# Designing a minibinder against Buchnera GrpE 2

The target was Protein GrpE 2 from Buchnera aphidicola subsp. Baizongia pistaciae.

Target sequence: MNDIDKHKKETQTESKNDLNNTTITQNNVSDDCQNQDKINSLKQKILEIKKHISEVKLREQAEIENINKNTKNKIKIIIDTQLENFFRNLIPIIDSLKNIRKDINKYNNIKDNNMIQGIPLILKSLLTVTEKFGLKINNKKGKLFDPKLHTTIPNENCKNINEYYVSEIIQDGYTFHEKIIRKAIVKLSKDKKT

Starting minibinder sequence: SNKLLDAFIAVAKPLIKLYQLPKPAIKKIKKIVKEDGDEEVEKKLKRYINAPELIADLLKEAFQLIIDLIEEKGGATDEEEEVKEQMKKIIN

In silico complex, binder last:
Amino acid sequence: MNDIDKHKKETQTESKNDLNNTTITQNNVSDDCQNQDKINSLKQKILEIKKHISEVKLREQAEIENINKNTKNKIKIIIDTQLENFFRNLIPIIDSLKNIRKDINKYNNIKDNNMIQGIPLILKSLLTVTEKFGLKINNKKGKLFDPKLHTTIPNENCKNINEYYVSEIIQDGYTFHEKIIRKAIVKLSKDKKT
Amino acid sequence: SNKLLDAFIAVAKPLIKLYQLPKPAIKKIKKIVKEDGDEEVEKKLKRYINAPELIADLLKEAFQLIIDLIEEKGGATDEEEEVKEQMKKIIN
């Protein structure tokens, strides 16, 4: 006689005079069979609960890892944004240093002053450092006009501006890690060589 | 007034601001990175710090040249004296 049930499972023994499959609290062989069925049912429930707990833990661990990855990516973006902001503030200063260098080269008596000749050396070193950290100059003549890299002087009389070439760089442009942070201001010509 | 010195003074004021610009952001970012301790984030922080520090060393050289020009001229204006004192504080 087989009397297995998840809630009221019992194992029949051959030495028992008891044929009762019901749960009884009396002290006989039938009580041992009913108690073993209850123990097996509880063991099965425990295994199911342990499996469920394991599944929940794995899902929680994956969610925590995703949150940590997103947080680290946000911090990296913030750091890159701060360095971009620093370079955006540096660029007007580079422009001013370039104008000073031009003035030094223009006047011979100033050109021979040892204290003033330090400025071109500082500018050269500054541009070397900024290039190492990803700031790149856009100052090439002879290129086809590119509205992503260039802007033209107001009042330039150009029809079909995309067919014109950069003839002069009025103000240098800059890119930081492939992002254009300032377009070059240029003059245009139909001829590639002007 | 000397036109070249006027141009140097006009550059000095934005240079002073640029020297000071990264300090609060670096302090705040260091605090955040300390808590997360990721090697790739620390490498990016070093790049951010290293660029301003190298540029700051170059700026101090430029500040000393501008100070020397003001002192060589003699008879500094109130603006030139103020800028000179700010640059001296940064160098020290």

All structures and binding outcomes here were predicted computationally, and none was measured.

## Candidate 1

When it came to L18Y/N50F/L54V, predicted binding got worse than for the starting design. The substitutions put an aromatic ring on each of the binder's first two helices and shortened a leucine on the second. Neither design could be placed reliably on the target, so no contacts explained the decline.

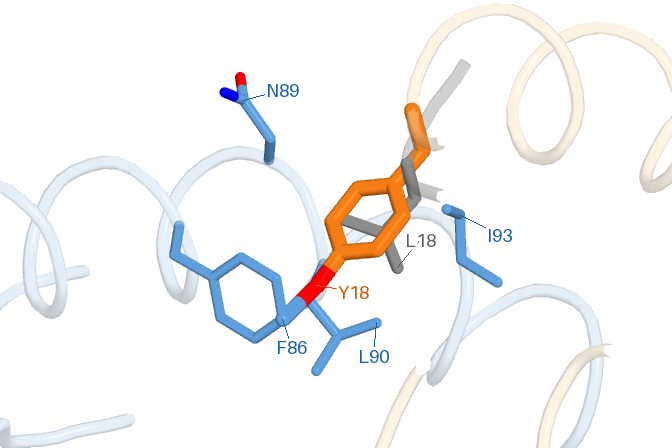
L18Y is shown with the old side chain in gray, the new one in orange, and target Phe86, Asn89, Leu90 and Ile93 in blue. The close-ups each come from a single predicted structure, whose polar contacts are dashed; a bond that most other predictions lack is treated as absent in the text.

## Candidate 2

With L18A/E40S/E72I in place, the binder was predicted to underperform the running best, still the starting design. It had given up a leucine's hydrophobic bulk and two negative charges. Its position on the target remained uncertain, as did the cause of the loss.

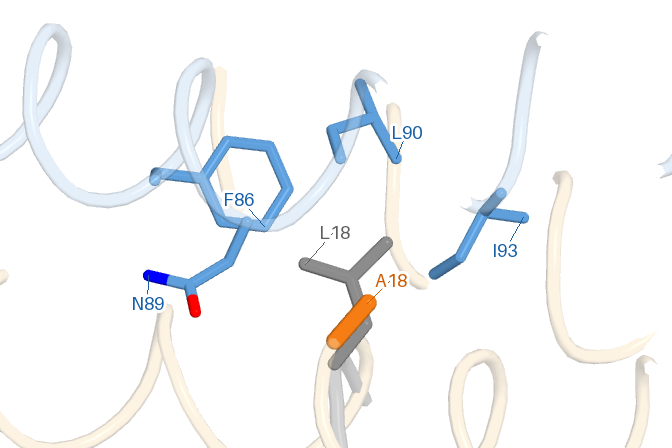
L18A is shown with target Phe86, Asn89, Leu90 and Ile93.

## Candidate 3

The verdict on P14F/L45V/E61F was reduced predicted binding. Replacing a proline can regularize a helix, and phenylalanines offer broad nonpolar surfaces, but no dependable binding mode emerged to interpret.

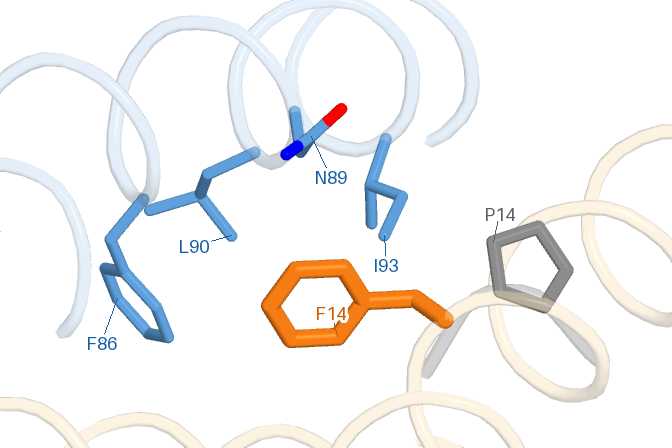
P14F is shown with target Phe86, Asn89, Leu90 and Ile93.

## Candidate 4

By the prediction, V11M/I29W/E72V appeared to compromise binding. Larger hydrophobic side chains on the first helix and one less charge on the second still left the placement unresolved. The starting design stayed the running best.

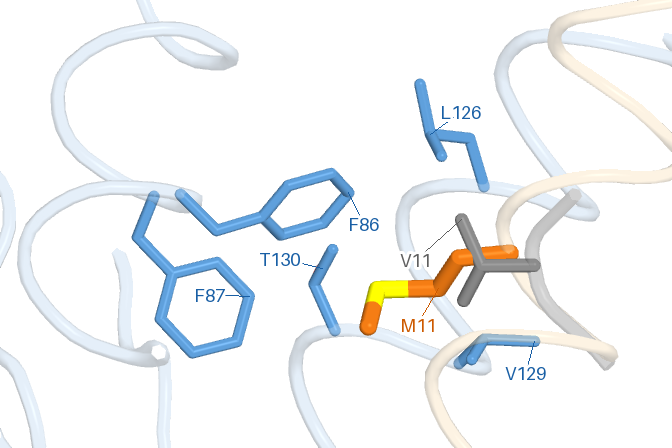
V11M is shown, with the old binder laid onto the new pose, alongside target Phe86, Phe87, Leu126, Val129 and Thr130.

## Candidate 5

When it came to V11Q/L21M/I55V, predicted binding got far better, and this candidate became the running best.

The binder now had a credible position on the target. Its Gln11 lay against target Pro92 and Ile93 and hydrogen-bonded to Ser96, which a valine side chain cannot do. Its Val55 met a hydrophobic patch formed by target Phe86, Leu90 and Leu126, while Met21 found no consistent partner. A polar contact beside nonpolar packing may have helped fix the orientation, but the three contributions could not be separated.

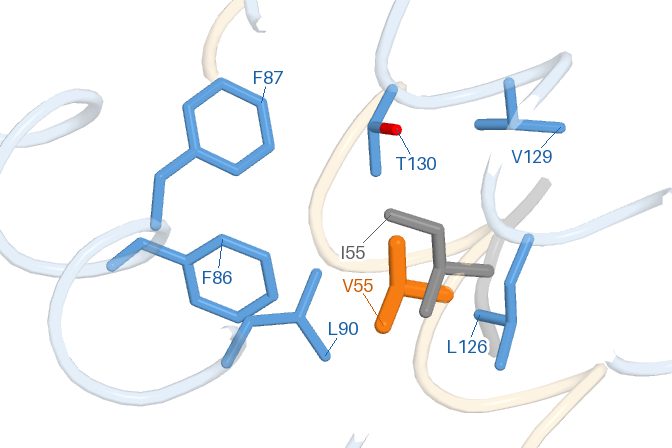
I55V is shown with target Phe86, Phe87, Leu90, Leu126, Val129 and Thr130.

## Candidate 6

With D38Y/Y48W/P52F in place, the binder was predicted to outbind the running best, and it took over that role.

In the binder's loop, Tyr38 traded a salt bridge with target Lys72 for packing against Thr71, Lys72 and Ile75. On the second helix, Trp48 kept the tyrosine's contacts with target Ile79, Gln82 and Leu83, and Phe52 succeeded proline against target Phe86. The larger rings plausibly covered this mostly nonpolar surface better. Binder Arg47 also gained a hydrogen bond to the backbone of target Lys132.

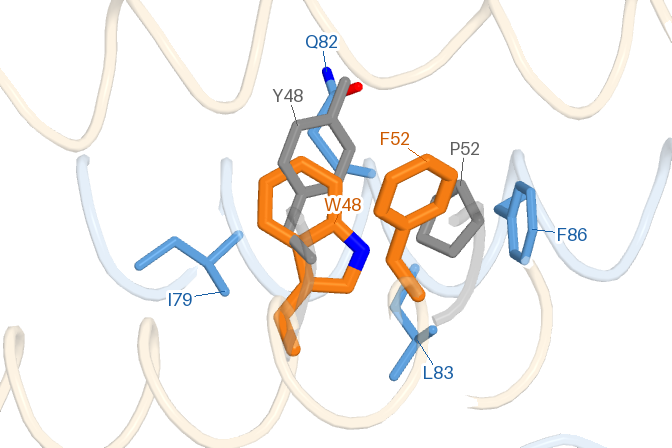
Y48W/P52F is shown with target Ile79, Gln82, Leu83 and Phe86.

## Candidate 7

The verdict on L18Y/L45I/L65K was sharply reduced predicted binding, and the candidate was dropped.

Binder Leu18 had nestled among target Phe86, Asn89, Leu90 and Ile93, whereas Tyr18 made no lasting contact. Lys65 lost the leucine's contact with target Met115 and brought a charge beside Gly118 and Ile119. Ile45 still met target Ile79. The whole binder shifted, perhaps because a bulky hydroxyl-bearing ring and a charged group suited these largely hydrophobic sites poorly.

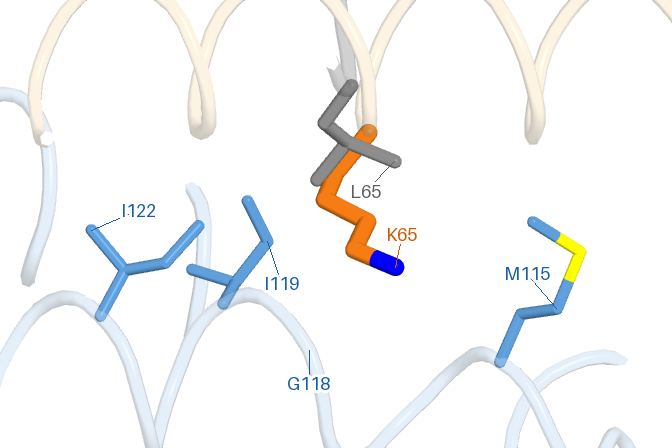
L65K is shown with target Met115, Gly118, Ile119 and Ile122.

## Candidate 8

As modelled, Q11T/E40D appeared to weaken binding, so the running best stood.

Binder Thr11 still touched target Ser96, and Asp40 preserved the salt bridges to target Lys72 and Lys76, so the local contacts explained little. Farther away, binder Leu4 left target Ile100 and Ile104 for Ile116. The shorter side chains may have subtly changed how the helices sat.

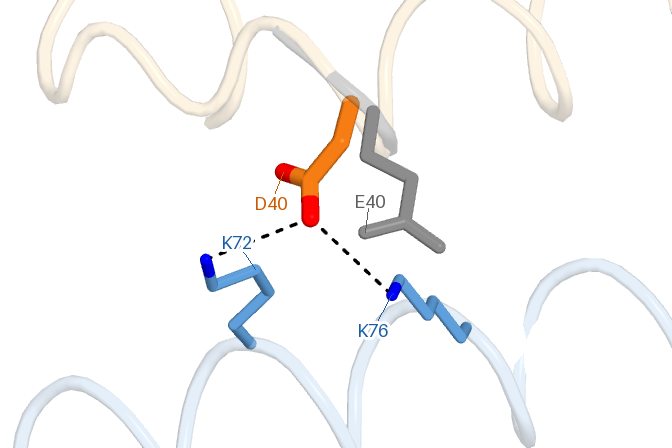
E40D is shown with target Lys72 and Lys76.

## Candidate 9

When it came to I29L/Y38D, predicted binding got slightly better, making this the running best.

Binder Leu29 reached target Ile78 as well as Ile79. The return to Asp38 gave up contact with target Thr71 and Ile75 but restored the salt bridge to Lys72. Meanwhile, binder Ile32 picked up target Ile75, and Trp48 reached target Phe86. Either substitution could have supplied the small gain, but Tyr38 was evidently dispensable.

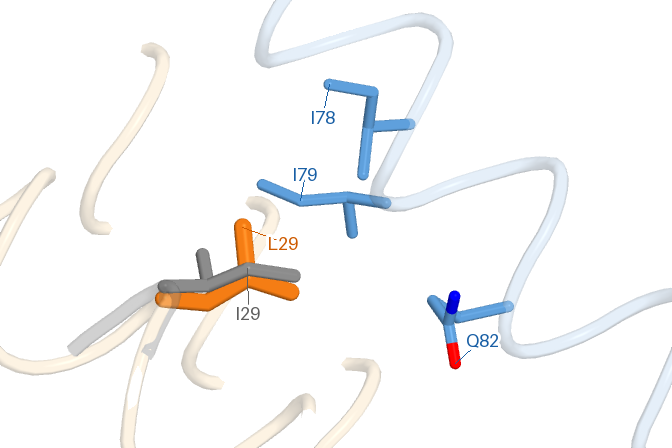
I29L is shown with target Ile78, Ile79 and Gln82.

## Candidate 10

With V41W/F52A in place, the binder was predicted to fall far short of the running best.

Ala52 only grazed target Phe86, where the phenylalanine had packed. Trp41 met target Ile79 in place of Lys76 while staying on Lys72 and Ile75. Binder Asp38 lost its packing against target Lys72, and binder Lys44 came near the like-charged target Lys76. Lost aromatic packing and crowding near the loop were both plausible causes.

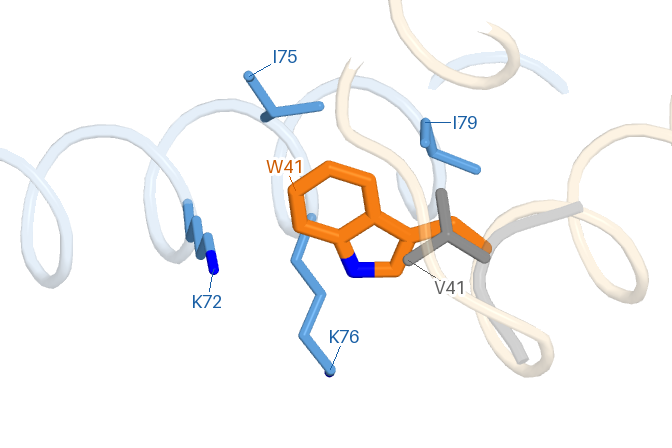
V41W is shown with target Lys72, Ile75, Lys76 and Ile79.

## Candidate 11

The verdict on K44F/W48E/L58N was essentially unchanged predicted binding, and the substitutions were not kept.

Binder Phe44 lost the lysine's salt bridge to target Asp80 and lay against Lys72 and Ile75. Glu48 surrendered much of the tryptophan's packing but formed a salt bridge with target Lys76, despite sitting near the negative Asp80. Asn58 stayed on target Ser125 and Leu126 and added a hydrogen bond to the serine. New polar interactions seemed to offset the losses.

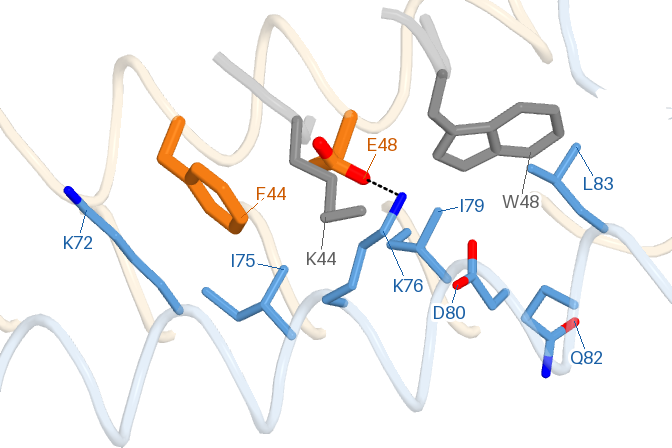
K44F/W48E is shown with target Lys72, Ile75, Lys76, Ile79, Asp80, Gln82 and Leu83.

## Candidate 12

By the prediction, F8Y/W48F/L58F appeared to compromise binding, leaving the running best in place.

Binder Tyr8 retained the contacts with target Leu97, Ile100 and Ile119. Phe48 no longer reached target Phe86, while Phe58 extended past target Ser125 and Leu126 to Val129. Touching an extra residue need not mean a better fit, and the contacts did not single out a cause.

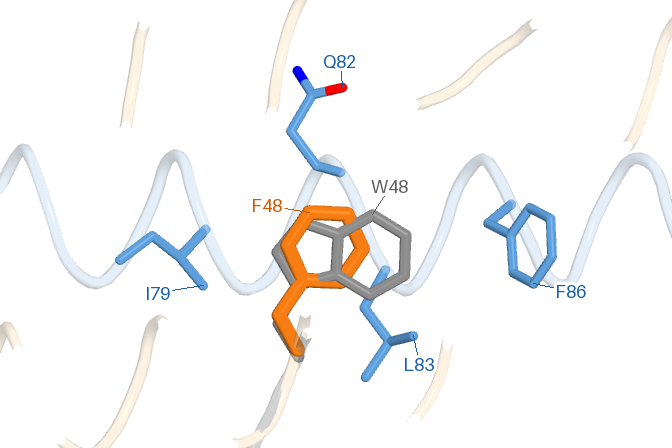
W48F is shown with target Ile79, Gln82, Leu83 and Phe86.

## Candidate 13

When it came to L4W/A7E/L18I, predicted binding stayed about where it was, and nothing was carried forward.

Binder Trp4 left target Asp103 and spread across the isoleucine cluster, adding Ile110 and Ile119. Glu7 hydrogen-bonded to target Ser96, and Ile18 kept all the leucine's partners, unlike the earlier tyrosine. Losses elsewhere, including binder Leu5 from target Ile116 and binder Ala62 from target Ile122, may have cancelled any benefit.

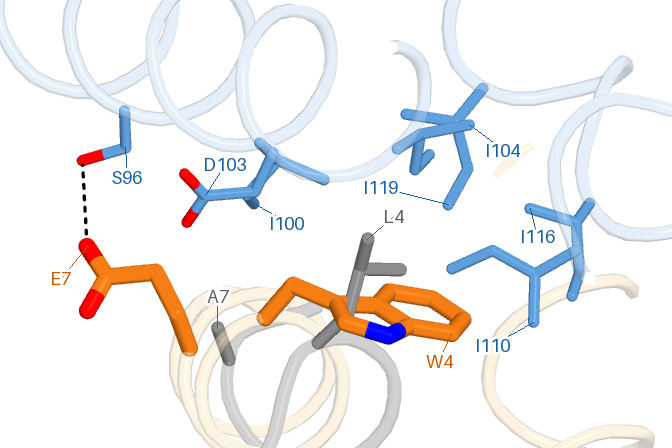
L4W/A7E is shown with target Ser96, Ile100, Asp103, Ile104, Ile110, Ile116 and Ile119.

## Candidate 14

With F8L/M21Q/L65Y in place, the binder was predicted to roughly match the running best, which was retained.

Binder Leu8 lost target Leu97 but held Ile100 and Ile119. Gln21 left target Phe86 and only brushed Asn89. Tyr65 stayed on target Met115 and Gly118, exchanging Ile119 for Ile122. Positions 8 and 65 thus seemed to accept other sizeable, uncharged side chains, at least in this combination.

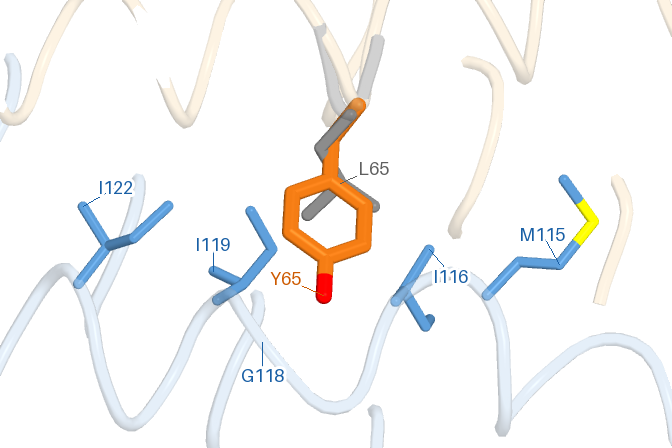
L65Y is shown with target Met115, Ile116, Gly118, Ile119 and Ile122.

## Candidate 15

The verdict on L29V/L65V/L69Y was weaker predicted binding than for the running best.

Binder Val29 kept target Ile79 but lost Ile78, and Val65 kept target Met115 but lost Gly118 and Ile119. Tyr69 simply took over the leucine's contact with Met115. Valine is shorter than leucine and less favorable in a helix, and either property could have contributed.

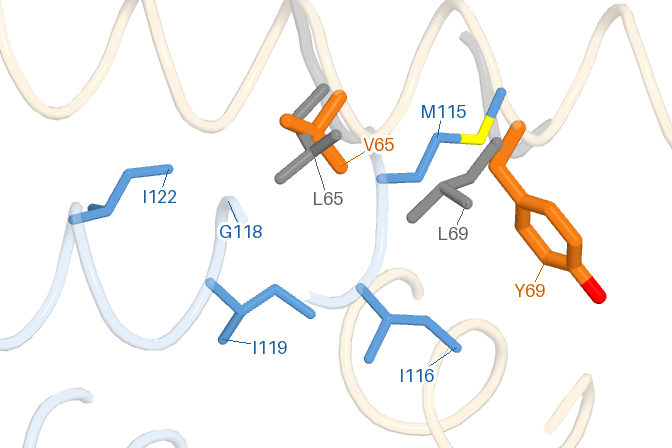
L65V/L69Y is shown with target Met115, Ile116, Gly118, Ile119 and Ile122.

## Candidate 16

As modelled, F8Y/M21L/W48F appeared to be neutral for binding, so the running best stood.

Binder Tyr8 again preserved its contacts, while Leu21 and Phe48 both lost target Phe86. Candidate 12 had shared F8Y/W48F and fared worse. That comparison pointed to L58F as the earlier liability, although M21L might instead have compensated here.

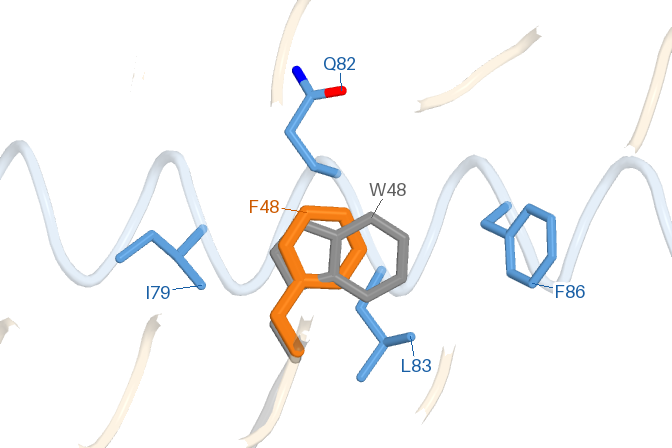
W48F is shown with target Ile79, Gln82, Leu83 and Phe86.

## What the target wanted from a binder

Candidate 9 was the best overall. It carried V11Q/L21M/I29L/Y48W/P52F/I55V relative to the start, with far better predicted binding and a confidently modelled interface.

Final sequence: SNKLLDAFIAQAKPLIKLYQMPKPAIKKLKKIVKEDGDEEVEKKLKRWINAFELVADLLKEAFQLIIDLIEEKGGATDEEEEVKEQMKKIIN

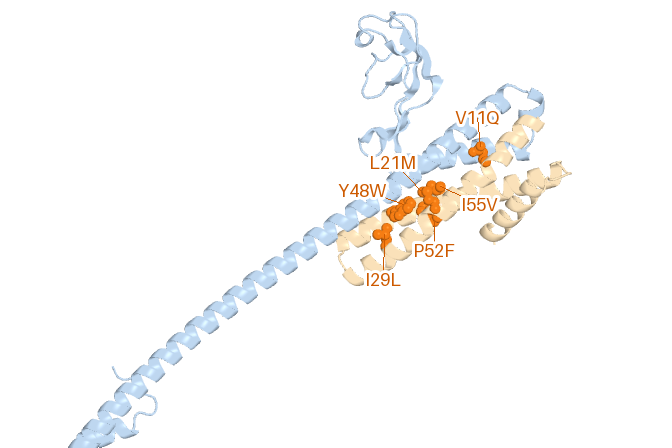
The final complex is shown with the target in pale blue, the binder in pale orange, and side chains that differ from the start as orange spheres.

The predictions favored a long hydrophobic face spread over two binder helices. At its center, Leu18, Trp48, Phe52 and Val55 gathered around target Phe86, suggesting aliphatic side chains at 18 and 55 and an aromatic one at 52. Position 48 was more permissive. At one end, binder Leu4, Phe8 and Leu65 covered the region of target Ile100, Met115 and Ile119, where sizeable, mostly nonpolar side chains fitted. Toward the other, binder Leu29 reached target Ile78 and Ile79.

The favored polar residues complemented their neighbors: binder Gln11 beside target Ser96, acidic Asp38 and Glu40 opposite target Lys72 and Lys76, and Lys44 opposite target Asp80.

The predictions disfavored combinations containing tyrosine at binder position 18, lysine at 65, tryptophan at 41, alanine at 52, phenylalanine at 58, or shortened side chains at 11, 29, 40 and 65. Because every candidate changed several residues, each of these preferences remained an inference.